User: Which surface of the target does this nanobody cover? The target is a DsbD N-terminal domain-containing protein from Aquamicrobium sp.

Target sequence: MDRRAFLMFPAALLFAAAARAQPARLLPAEEAFRLSVRREAGGVLVFRWDIAQGHYLYRERFEARDAGTGAPLALDTGPGFMEEADANFGPSEVYYGEAVARLTPGEAARVNLVSQGCRKNEICYPPVSVTVDTRSLAIDEAGGGLDLDAAPEPR

Starting nanobody: QVQLVESGGGLVQAGGSLRLSCAASGRTSSINTVGWFRQAPGKEREIVGAIYWNGSKTYYADSVRGRVTISRDYAQNTVYLQMNSLKPEDTAVYYCAASRYAIKNLENVEPFFDYWGQGTQVTVSS

Predicted complex (target, then binder):
């Protein structure tokens, strides 16, 4: 009873695999560099990006500011890897797989957080800006997400 | 929204030269890269070359290397494709396109171009 019906599933999977021969589709920045935030003891915010395969984030392009005052806020990051062939900025320190940044928000109610990354050997994304509420930890990507109308110039 | 308009196409003799123009308007601050593509009759569209909007980098396909130059006029928001030593096989519809991304090479880059002109015909007679 279970012979021919089950074998047809493998044939359908082969067609689905063939239909997936368009692998060059670019992940949206928020999927390629998936941000989460948590609070540690002492009120420190820990930002974590999960970085998709074949992508990296620039260490030196992280930026944080108090959204209310515009004042810069320090981000504490660890060492990354040197990417020697980066055509956008030349040799650059980058993260693969994961990036972590720590921030003491002080009196900031909201933090503007900027990051920038590339799909290795293919393209570099524009900078991504998000706003994080320091009490609720809500991330507002609509107000600070990828700005399709603002294509920043490489340094 | 970005709009692109090509001009400068036409009929030219083999060995001649032609300059195509791509005028950009609208929200041009969203542009990072401008590319020139062409499609010959019965063939797939192919990239000819690209330029970063700030002018810092240019790329050329091997099929046209040494015969074309891409440049930008910042005052007029215009990108040019200068073609020299034209051959009958250069006959095609030429398109300019714009990308918000900084491309790293010319391989399989067409999907990264968001805005397209209507195209201009170039015909090279022997």
């Amino acid at each position: 009873m279970d012979r021919r019906a089950f074998l047809m599933f493998p044939a359908a999977l082969l067609f689905a695999a063939a239909a997936r021969a368009q692998p060059a589709r670019l992940l949206p920045a928020e999927e390629a560099f998936r941000l989460s935030v948590r609070r540690e003891a002492g009120g420190v915010l820990v930002f974590r990006w999960d970085i998709a395969q074949g992508h990296y984030l620039y260490r030196e392009r992280f930026e944080a500011r108090d959204a209310g005052t515009g004042a810069p806020l320090a981000l504490d990051t660890g060492p990354g890897f040197m990417e020697e062939a980066d055509a956008n900025f030349g040799p650059s320190e980058v993260y693969y797989g994961e990036a972590v940044a720590r921030l003491t928000p002080g009196e900031a109610a909201r933090v503007n957080l900027v990051s920038q990354g590339c799909r290795k050997n293919e393209i570099c994304y524009p900078p991504v800006s998000v706003t994080v509420d320091t009490r609720s930890l809500a991330i507002d990507e609509a107000g600070g997400g990828l700005d399709l109308d603002a294509a920043p110039e490489p340094r | 929204q970005v709009q692109l308009v090509e001009s400068g196409g036409g009929l030219v003799q083999a060995g001649g030269s032609l300059r195509l123009s791509c005028a950009a308007s609208g929200r041009t601050s969203s542009i990072n890269t401008v590319g020139w593509f062409r499609q010959a009759p019965g063939k797939e569209r192919e990239i000819v070359g690209a330029i970063y909007w700030n002018g810092s980098k240019t790329y050329y396909a091997d099929s046209v290397r040494g015969r074309v130059t891409i440049s930008r006029d910042y005052a007029q928001n215009t990108v040019y494709l200068q073609m020299n030593s034209l051959k009958p096989e250069d006959t095609a519809v030429y398109y300019c396109a714009a990308s918000r991304y900084a491309i790293k090479n010319l391989e399989n880059v067409e999907p990264f171009f968001d805005y397209w002109g209507q195209g201009t015909q170039v015909t090279v007679s022997s």

Model: The site spans strand residues, including Tyr56 and Glu122 to Cys124, and loops bearing Leu26, Ala87 and Pro126. All structures and binding effects here are computed, not measured. Numbering runs sequentially along each chain, and every swap is in the nanobody.

User: What do Arg100→Leu and Ile103→Gln in CDR3 do to the starting design?

Model: The start has no reliable pose, so neither residue has known contacts. This mutant is less likely to bind, by the model. It also lacks a reliable pose, leaving the drop unexplained. The start remains the running best.

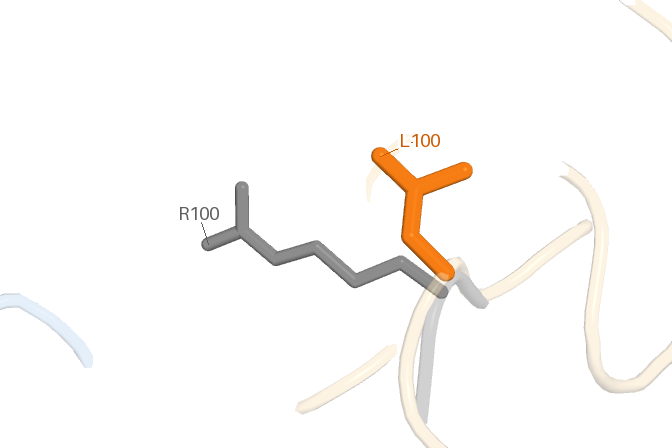
Arg100→Leu, with the old binder overlaid on the new pose, old side chain gray and new orange; target residues, otherwise blue, are too distant to appear. Here and below, any dashes link polar atoms that lie close in one sampled model; the discussion ignores those that don't recur across predictions.

User: And Pro111→Arg, also in CDR3?

Model: Pro111 likewise has no assignable contacts. Computed binding goes up sharply. A defined pose appears, with Arg111 forming a salt bridge to target Glu122. That charge pair probably anchors the loop, though removing proline may also free the backbone. This becomes the running best.

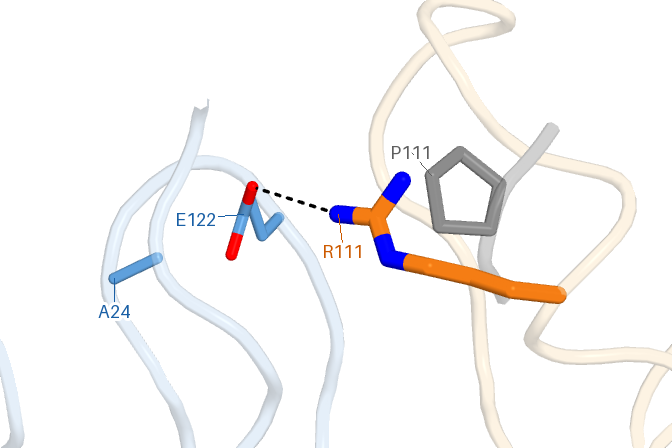
Pro111→Arg with target Ala24 and Glu122.

User: What about Arg100→Ser with Tyr115→Gly?

Model: Arg100 rests against target Pro126 and Leu148, and Tyr115 against Leu148. The pair is predicted to impair binding severely, and the pose becomes uncertain. Shrinking both side chains probably removes packing, but their shares cannot be separated.

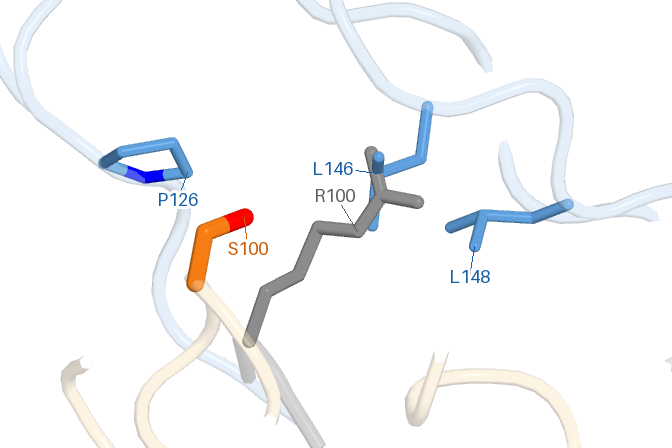
Arg100→Ser with target Pro126, Leu146 and Leu148.

User: Tyr59→Ile in CDR2, with Tyr101→Leu in CDR3?

Model: Tyr59 has no lasting contact, whereas Tyr101 lies against target Leu26, Ile123, Tyr125 and Pro126. The modelled interaction gets much weaker, with no dependable pose. Leucine may cover that hydrophobic patch less well than a broad ring, although Tyr59 could matter indirectly.

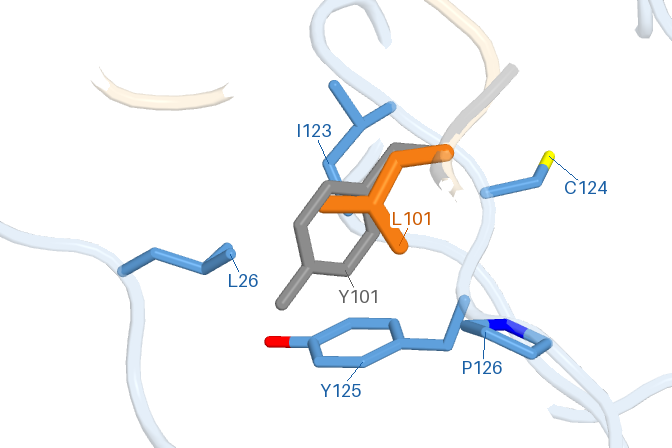
Tyr101→Leu, overlaid on the earlier pose, with target Leu26, Ile123, Tyr125 and Pro126.

User: How does Lys104→Ile with Tyr115→Trp fare?

Model: Lys104 hydrogen-bonds to target Tyr56, pairs with Asp86's charge, packs along Asn121 to Cys124 and makes a backbone hydrogen bond with Glu122. Tyr115 touches target Leu148. This mutant is predicted to improve binding and becomes the running best. Ile104 keeps the backbone bond and meets Ala87 and Asn121 to Ile123, while Trp115 has no consistent contact. Nonpolar packing may outweigh the lost polar bonds, but neither swap is isolated.

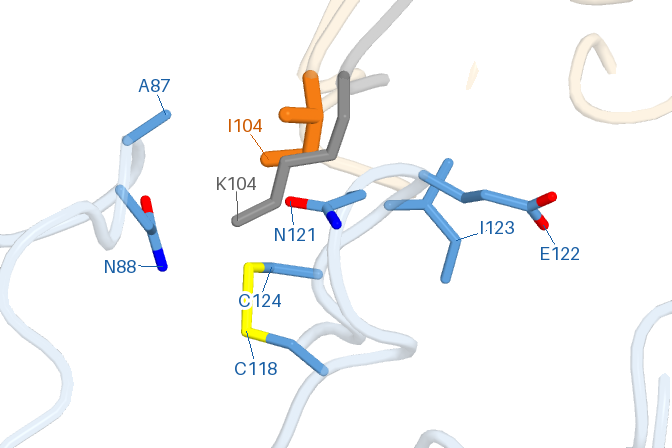
Lys104→Ile with target Ala87, Asn121, Glu122 and Ile123.

User: What happens with Tyr101→Thr and Phe112→Lys?

Model: Tyr101 covers the hydrophobic patch, and Phe112 contacts target Leu26, Glu122 and Ile123. Replacing both is expected to hurt badly. The model no longer settles on a pose, plausibly because neither a small polar residue nor a charged one can replace a ring over Leu26 and Ile123.

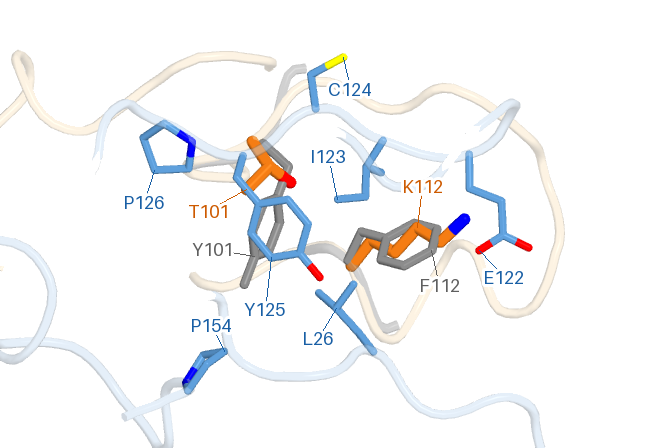
Tyr101→Thr and Phe112→Lys, overlaid on the earlier pose, with target Leu26, Glu122, Ile123 and Tyr125.

User: And Ile104→Leu with Phe112→Tyr?

Model: Ile104 touches target Ala87 and Asn121 to Ile123; Phe112 touches Leu26, Glu122 and Ile123. Computed binding goes up, making this the running best. Leu104 keeps the backbone bond and additionally reaches Asn88 and Cys124. Tyr112 retains the packing on Leu26 and Ile123 and hydrogen-bonds to Glu122. Leucine's shape, tyrosine's hydroxyl or both could explain the gain.

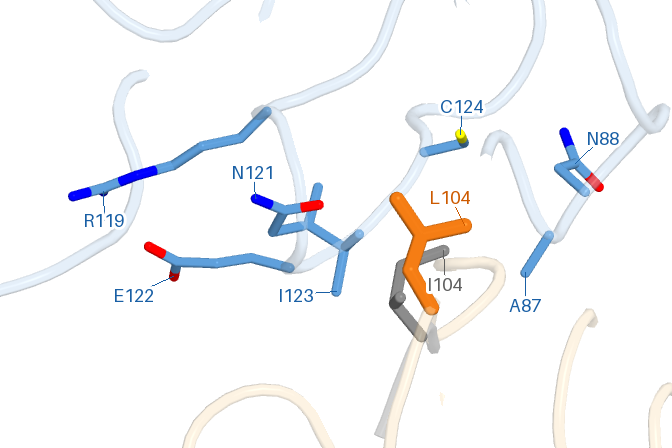
Ile104→Leu with target Ala87, Asn88 and Asn121 to Cys124.

User: What does Ile103→Glu do alone?

Model: Ile103 only grazes target Glu122 and Ile123. The mutant is far less likely to bind, by the model, and has no trustworthy pose. Such light contact hardly explains this; isoleucine may support the loop's shape, or the spot may tolerate charge poorly.

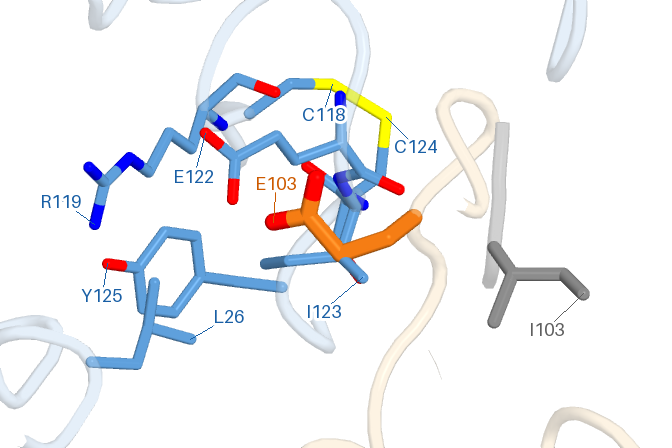
Ile103→Glu, overlaid on the earlier pose, with target Arg119, Glu122 and Ile123.

User: Leu104→Glu together with Arg111→Tyr?

Model: Leu104 nestles against target Ala87, Asn88 and Asn121 to Cys124. Arg111 pairs with target Glu122, despite the positive Arg119 nearby. Computed binding falls steeply. Glu104 keeps the backbone bond and gains a hydrogen bond to Asn121's backbone, but sits near the negative Asp86. Tyr111 merely brushes target Gln22. Repulsion and the lost salt bridge may both contribute.

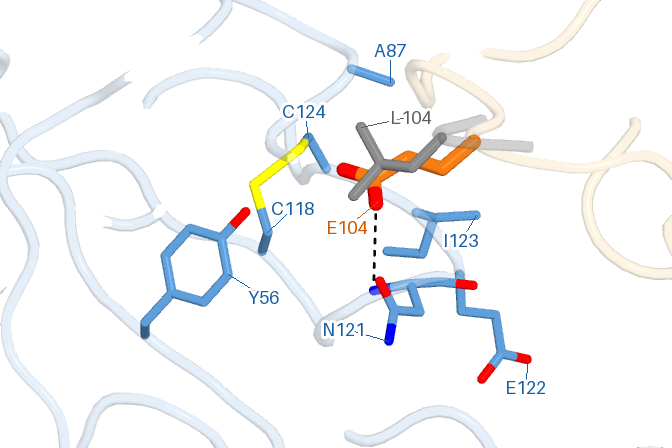
Leu104→Glu with target Tyr56, Ala87 and Asn121 to Cys124.

User: What about Ile103→Arg?

Model: This again replaces the light touch on target Glu122 and Ile123. It is predicted to impair binding greatly, leaving the pose unresolved. Since both charges fare poorly, repulsion from Glu122 cannot be the whole story. The position probably needs a nonpolar side chain.

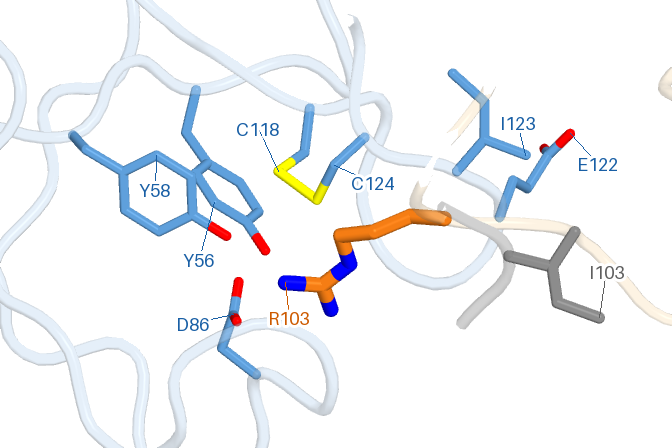
Ile103→Arg, overlaid on the earlier pose, with target Tyr56, Asp86, Glu122 and Ile123.

User: Arg27→Thr in CDR1, with Leu104→Pro?

Model: Arg27 skims target Asp147, while Leu104 has its packing and its backbone bond to target Glu122. The modelled interaction weakens drastically, and no clear pose remains. Proline lacks an amide hydrogen and constrains the backbone, so it is the likelier cause, though the swaps come together.

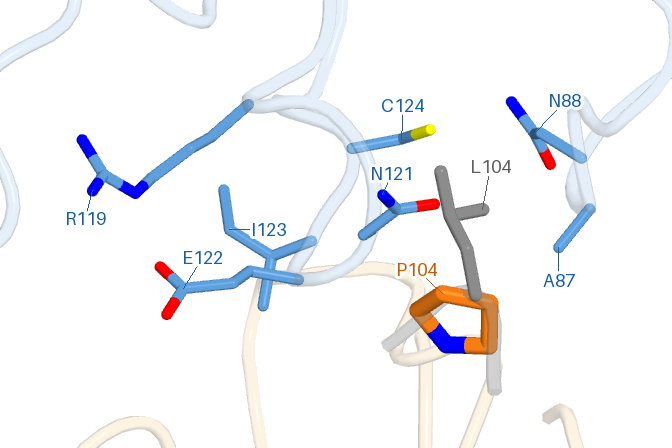
Leu104→Pro with target Ala87, Asn88 and Asn121 to Cys124.

User: How about Leu104→Lys with Asp114→Ser?

Model: Leu104 sits between target Ala87 and the Glu122 strand; Asp114 has no regular partner. The combination is expected to hurt considerably. Lys104 recovers its bonds to target Tyr56 and Asp86, keeps the backbone bond and adds Cys118, but leaves Ala87 and Asn88. Ser114 touches target Pro152. Those polar bonds may not repay the lost packing, or Asp114 may matter within the nanobody.

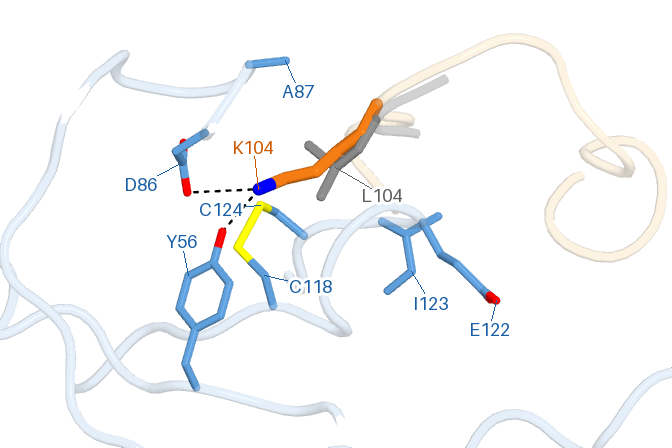
Leu104→Lys with target Tyr56, Asp86, Ala87 and Glu122.

User: And Leu104→Ser by itself?

Model: The leucine spans target Ala87, Asn88 and Asn121 to Cys124. Without it, computed binding goes far down. Ser104 keeps the backbone bond but packs only against Asn121 and Glu122, while nanobody Lys57 gains a hydrogen bond to Ala87's backbone. This single swap suggests that side-chain packing at 104 matters in its own right.

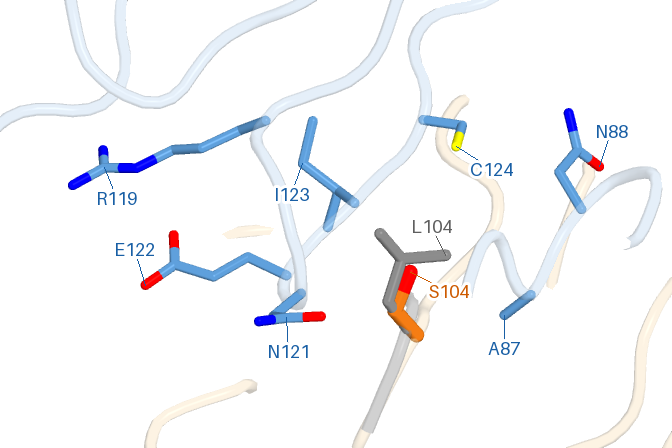
Leu104→Ser with target Ala87, Asn88 and Asn121 to Cys124.

User: Tyr52→Asn in CDR2, with Leu104→Tyr?

Model: Tyr52 lightly touches target Ala87 and Asn88, which Leu104 also contacts. By the model, this mutant is much less likely to bind. The pose shifts and Asn52 finds no stable partner. Tyr104 retains Ala87, Ile123, Cys124 and the backbone bond but loses Asn88 and Asn121; nanobody Lys57 again bonds to Ala87's backbone. The ring may be too bulky, though losing Tyr52 could contribute.

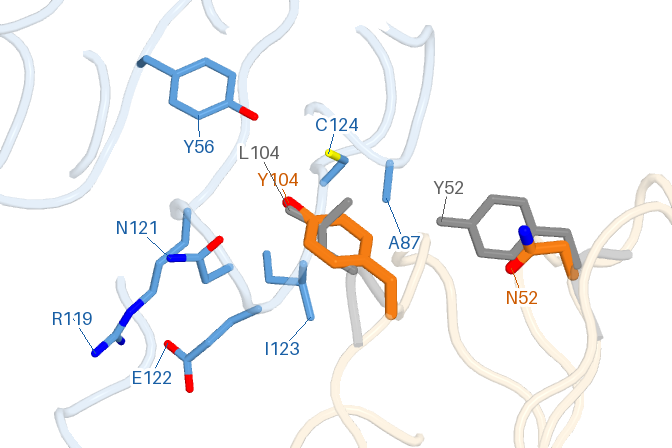
Leu104→Tyr and Tyr52→Asn with target Tyr56, Ala87 and Asn121 to Cys124.

User: What do Lys57→Asn and Tyr112→Leu do?

Model: Lys57, in CDR2, leans on target Ala87. Tyr112 covers target Leu26 and Ile123 and hydrogen-bonds to Glu122. The modelled interaction gets weaker. Asn57 bonds to Ala87's backbone, while Leu112 keeps only Ile123. The lost ring and hydroxyl are a plausible, unisolated cause.

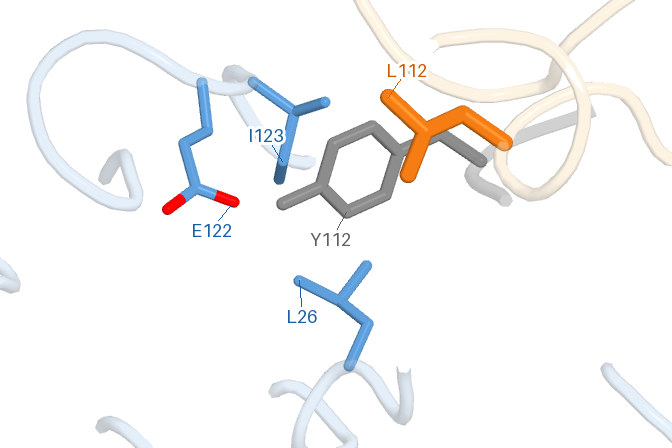
Tyr112→Leu with target Leu26, Glu122 and Ile123.

User: Leu104→Ile with Asp114→Ser?

Model: Leu104 reaches from target Ala87 and Asn88 to Cys124, and Asp114 makes no persistent contact. Predicted binding drops heavily. Ile104 keeps the backbone bond but packs only against Ala87, Asn121 and Glu122, and Ser114 has no steady partner. Nanobody Ile103 now meets Ile123, and Lys57 bonds to Ala87's backbone. Isoleucine served in an earlier running best, so its poorer reach may not explain everything; Asp114→Ser, present in another large drop, is also suspect.

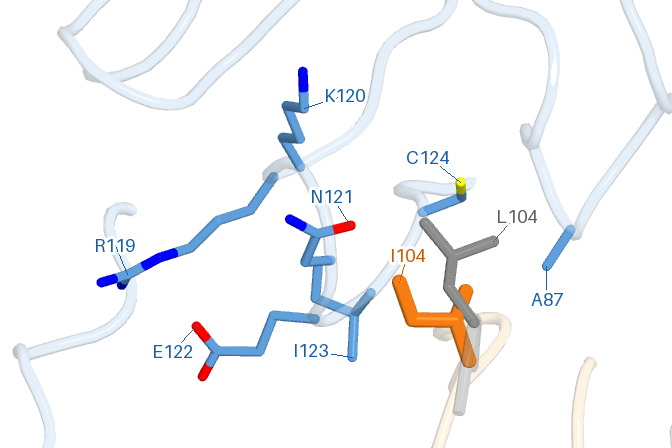
Leu104→Ile with target Ala87 and Asn121 to Cys124.

User: And Arg100→Met?

Model: Arg100 packs against target Pro126. Computed binding is essentially unchanged, so the running best keeps arginine. Met100 only just reaches Pro126, suggesting that neither the charge nor close packing there is critical.

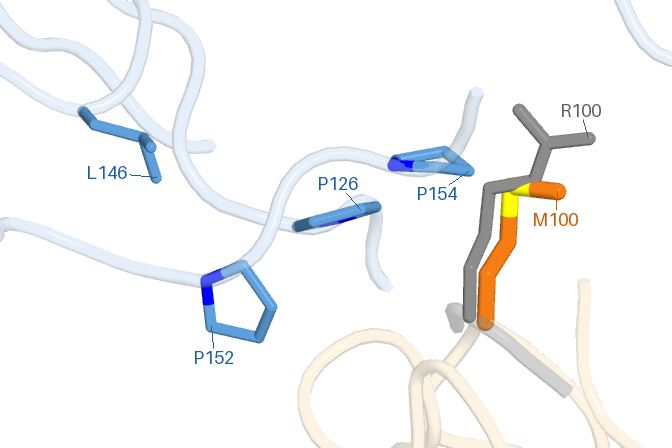
Arg100→Met with target Pro126, Leu146, Pro152 and Pro154.

User: Which design is best overall?

Model: The one carrying Lys104→Leu, Pro111→Arg, Phe112→Tyr and Tyr115→Trp. It has a confidently modelled interface and is predicted to bind far better than the start.

Final nanobody: QVQLVESGGGLVQAGGSLRLSCAASGRTSSINTVGWFRQAPGKEREIVGAIYWNGSKTYYADSVRGRVTISRDYAQNTVYLQMNSLKPEDTAVYYCAASRYAILNLENVERYFDWWGQGTQVTVSS

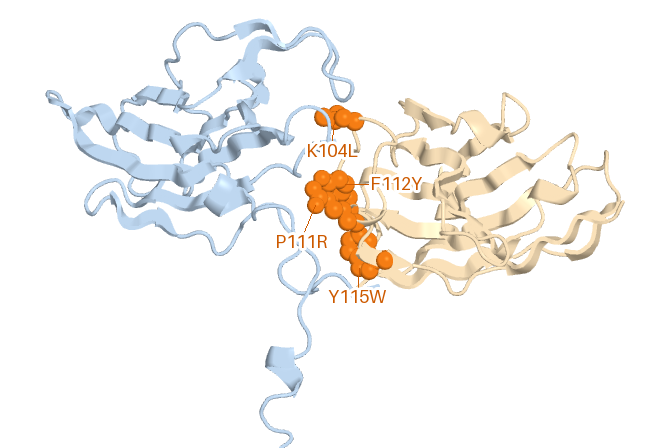
The final complex, target pale blue and nanobody pale orange, with side chains that differ from the start as orange spheres.

User: So what does this target want from a binder?

Model: The predictions favor a CDR3 laid along the target's Glu122 strand, with backbone hydrogen bonds from nanobody Ala102 to Cys124 and Leu104 to Glu122, plus a bond from Asn105 to Asn121's backbone. They favor arginine at 111 to pair with Glu122, leucine at 104 to pack between that strand and Ala87, and rings at 101 and 112 over target Leu26 and Ile123, with tyrosine at 112 also bonding to Glu122. Position 100 accepts arginine or methionine.

They disfavor either charge at 103 and serine at 104. With less certainty, because those swaps come paired, they also disfavor charge, proline or a bulky ring at 104, losing either aromatic ring, and replacing Asp114 with serine.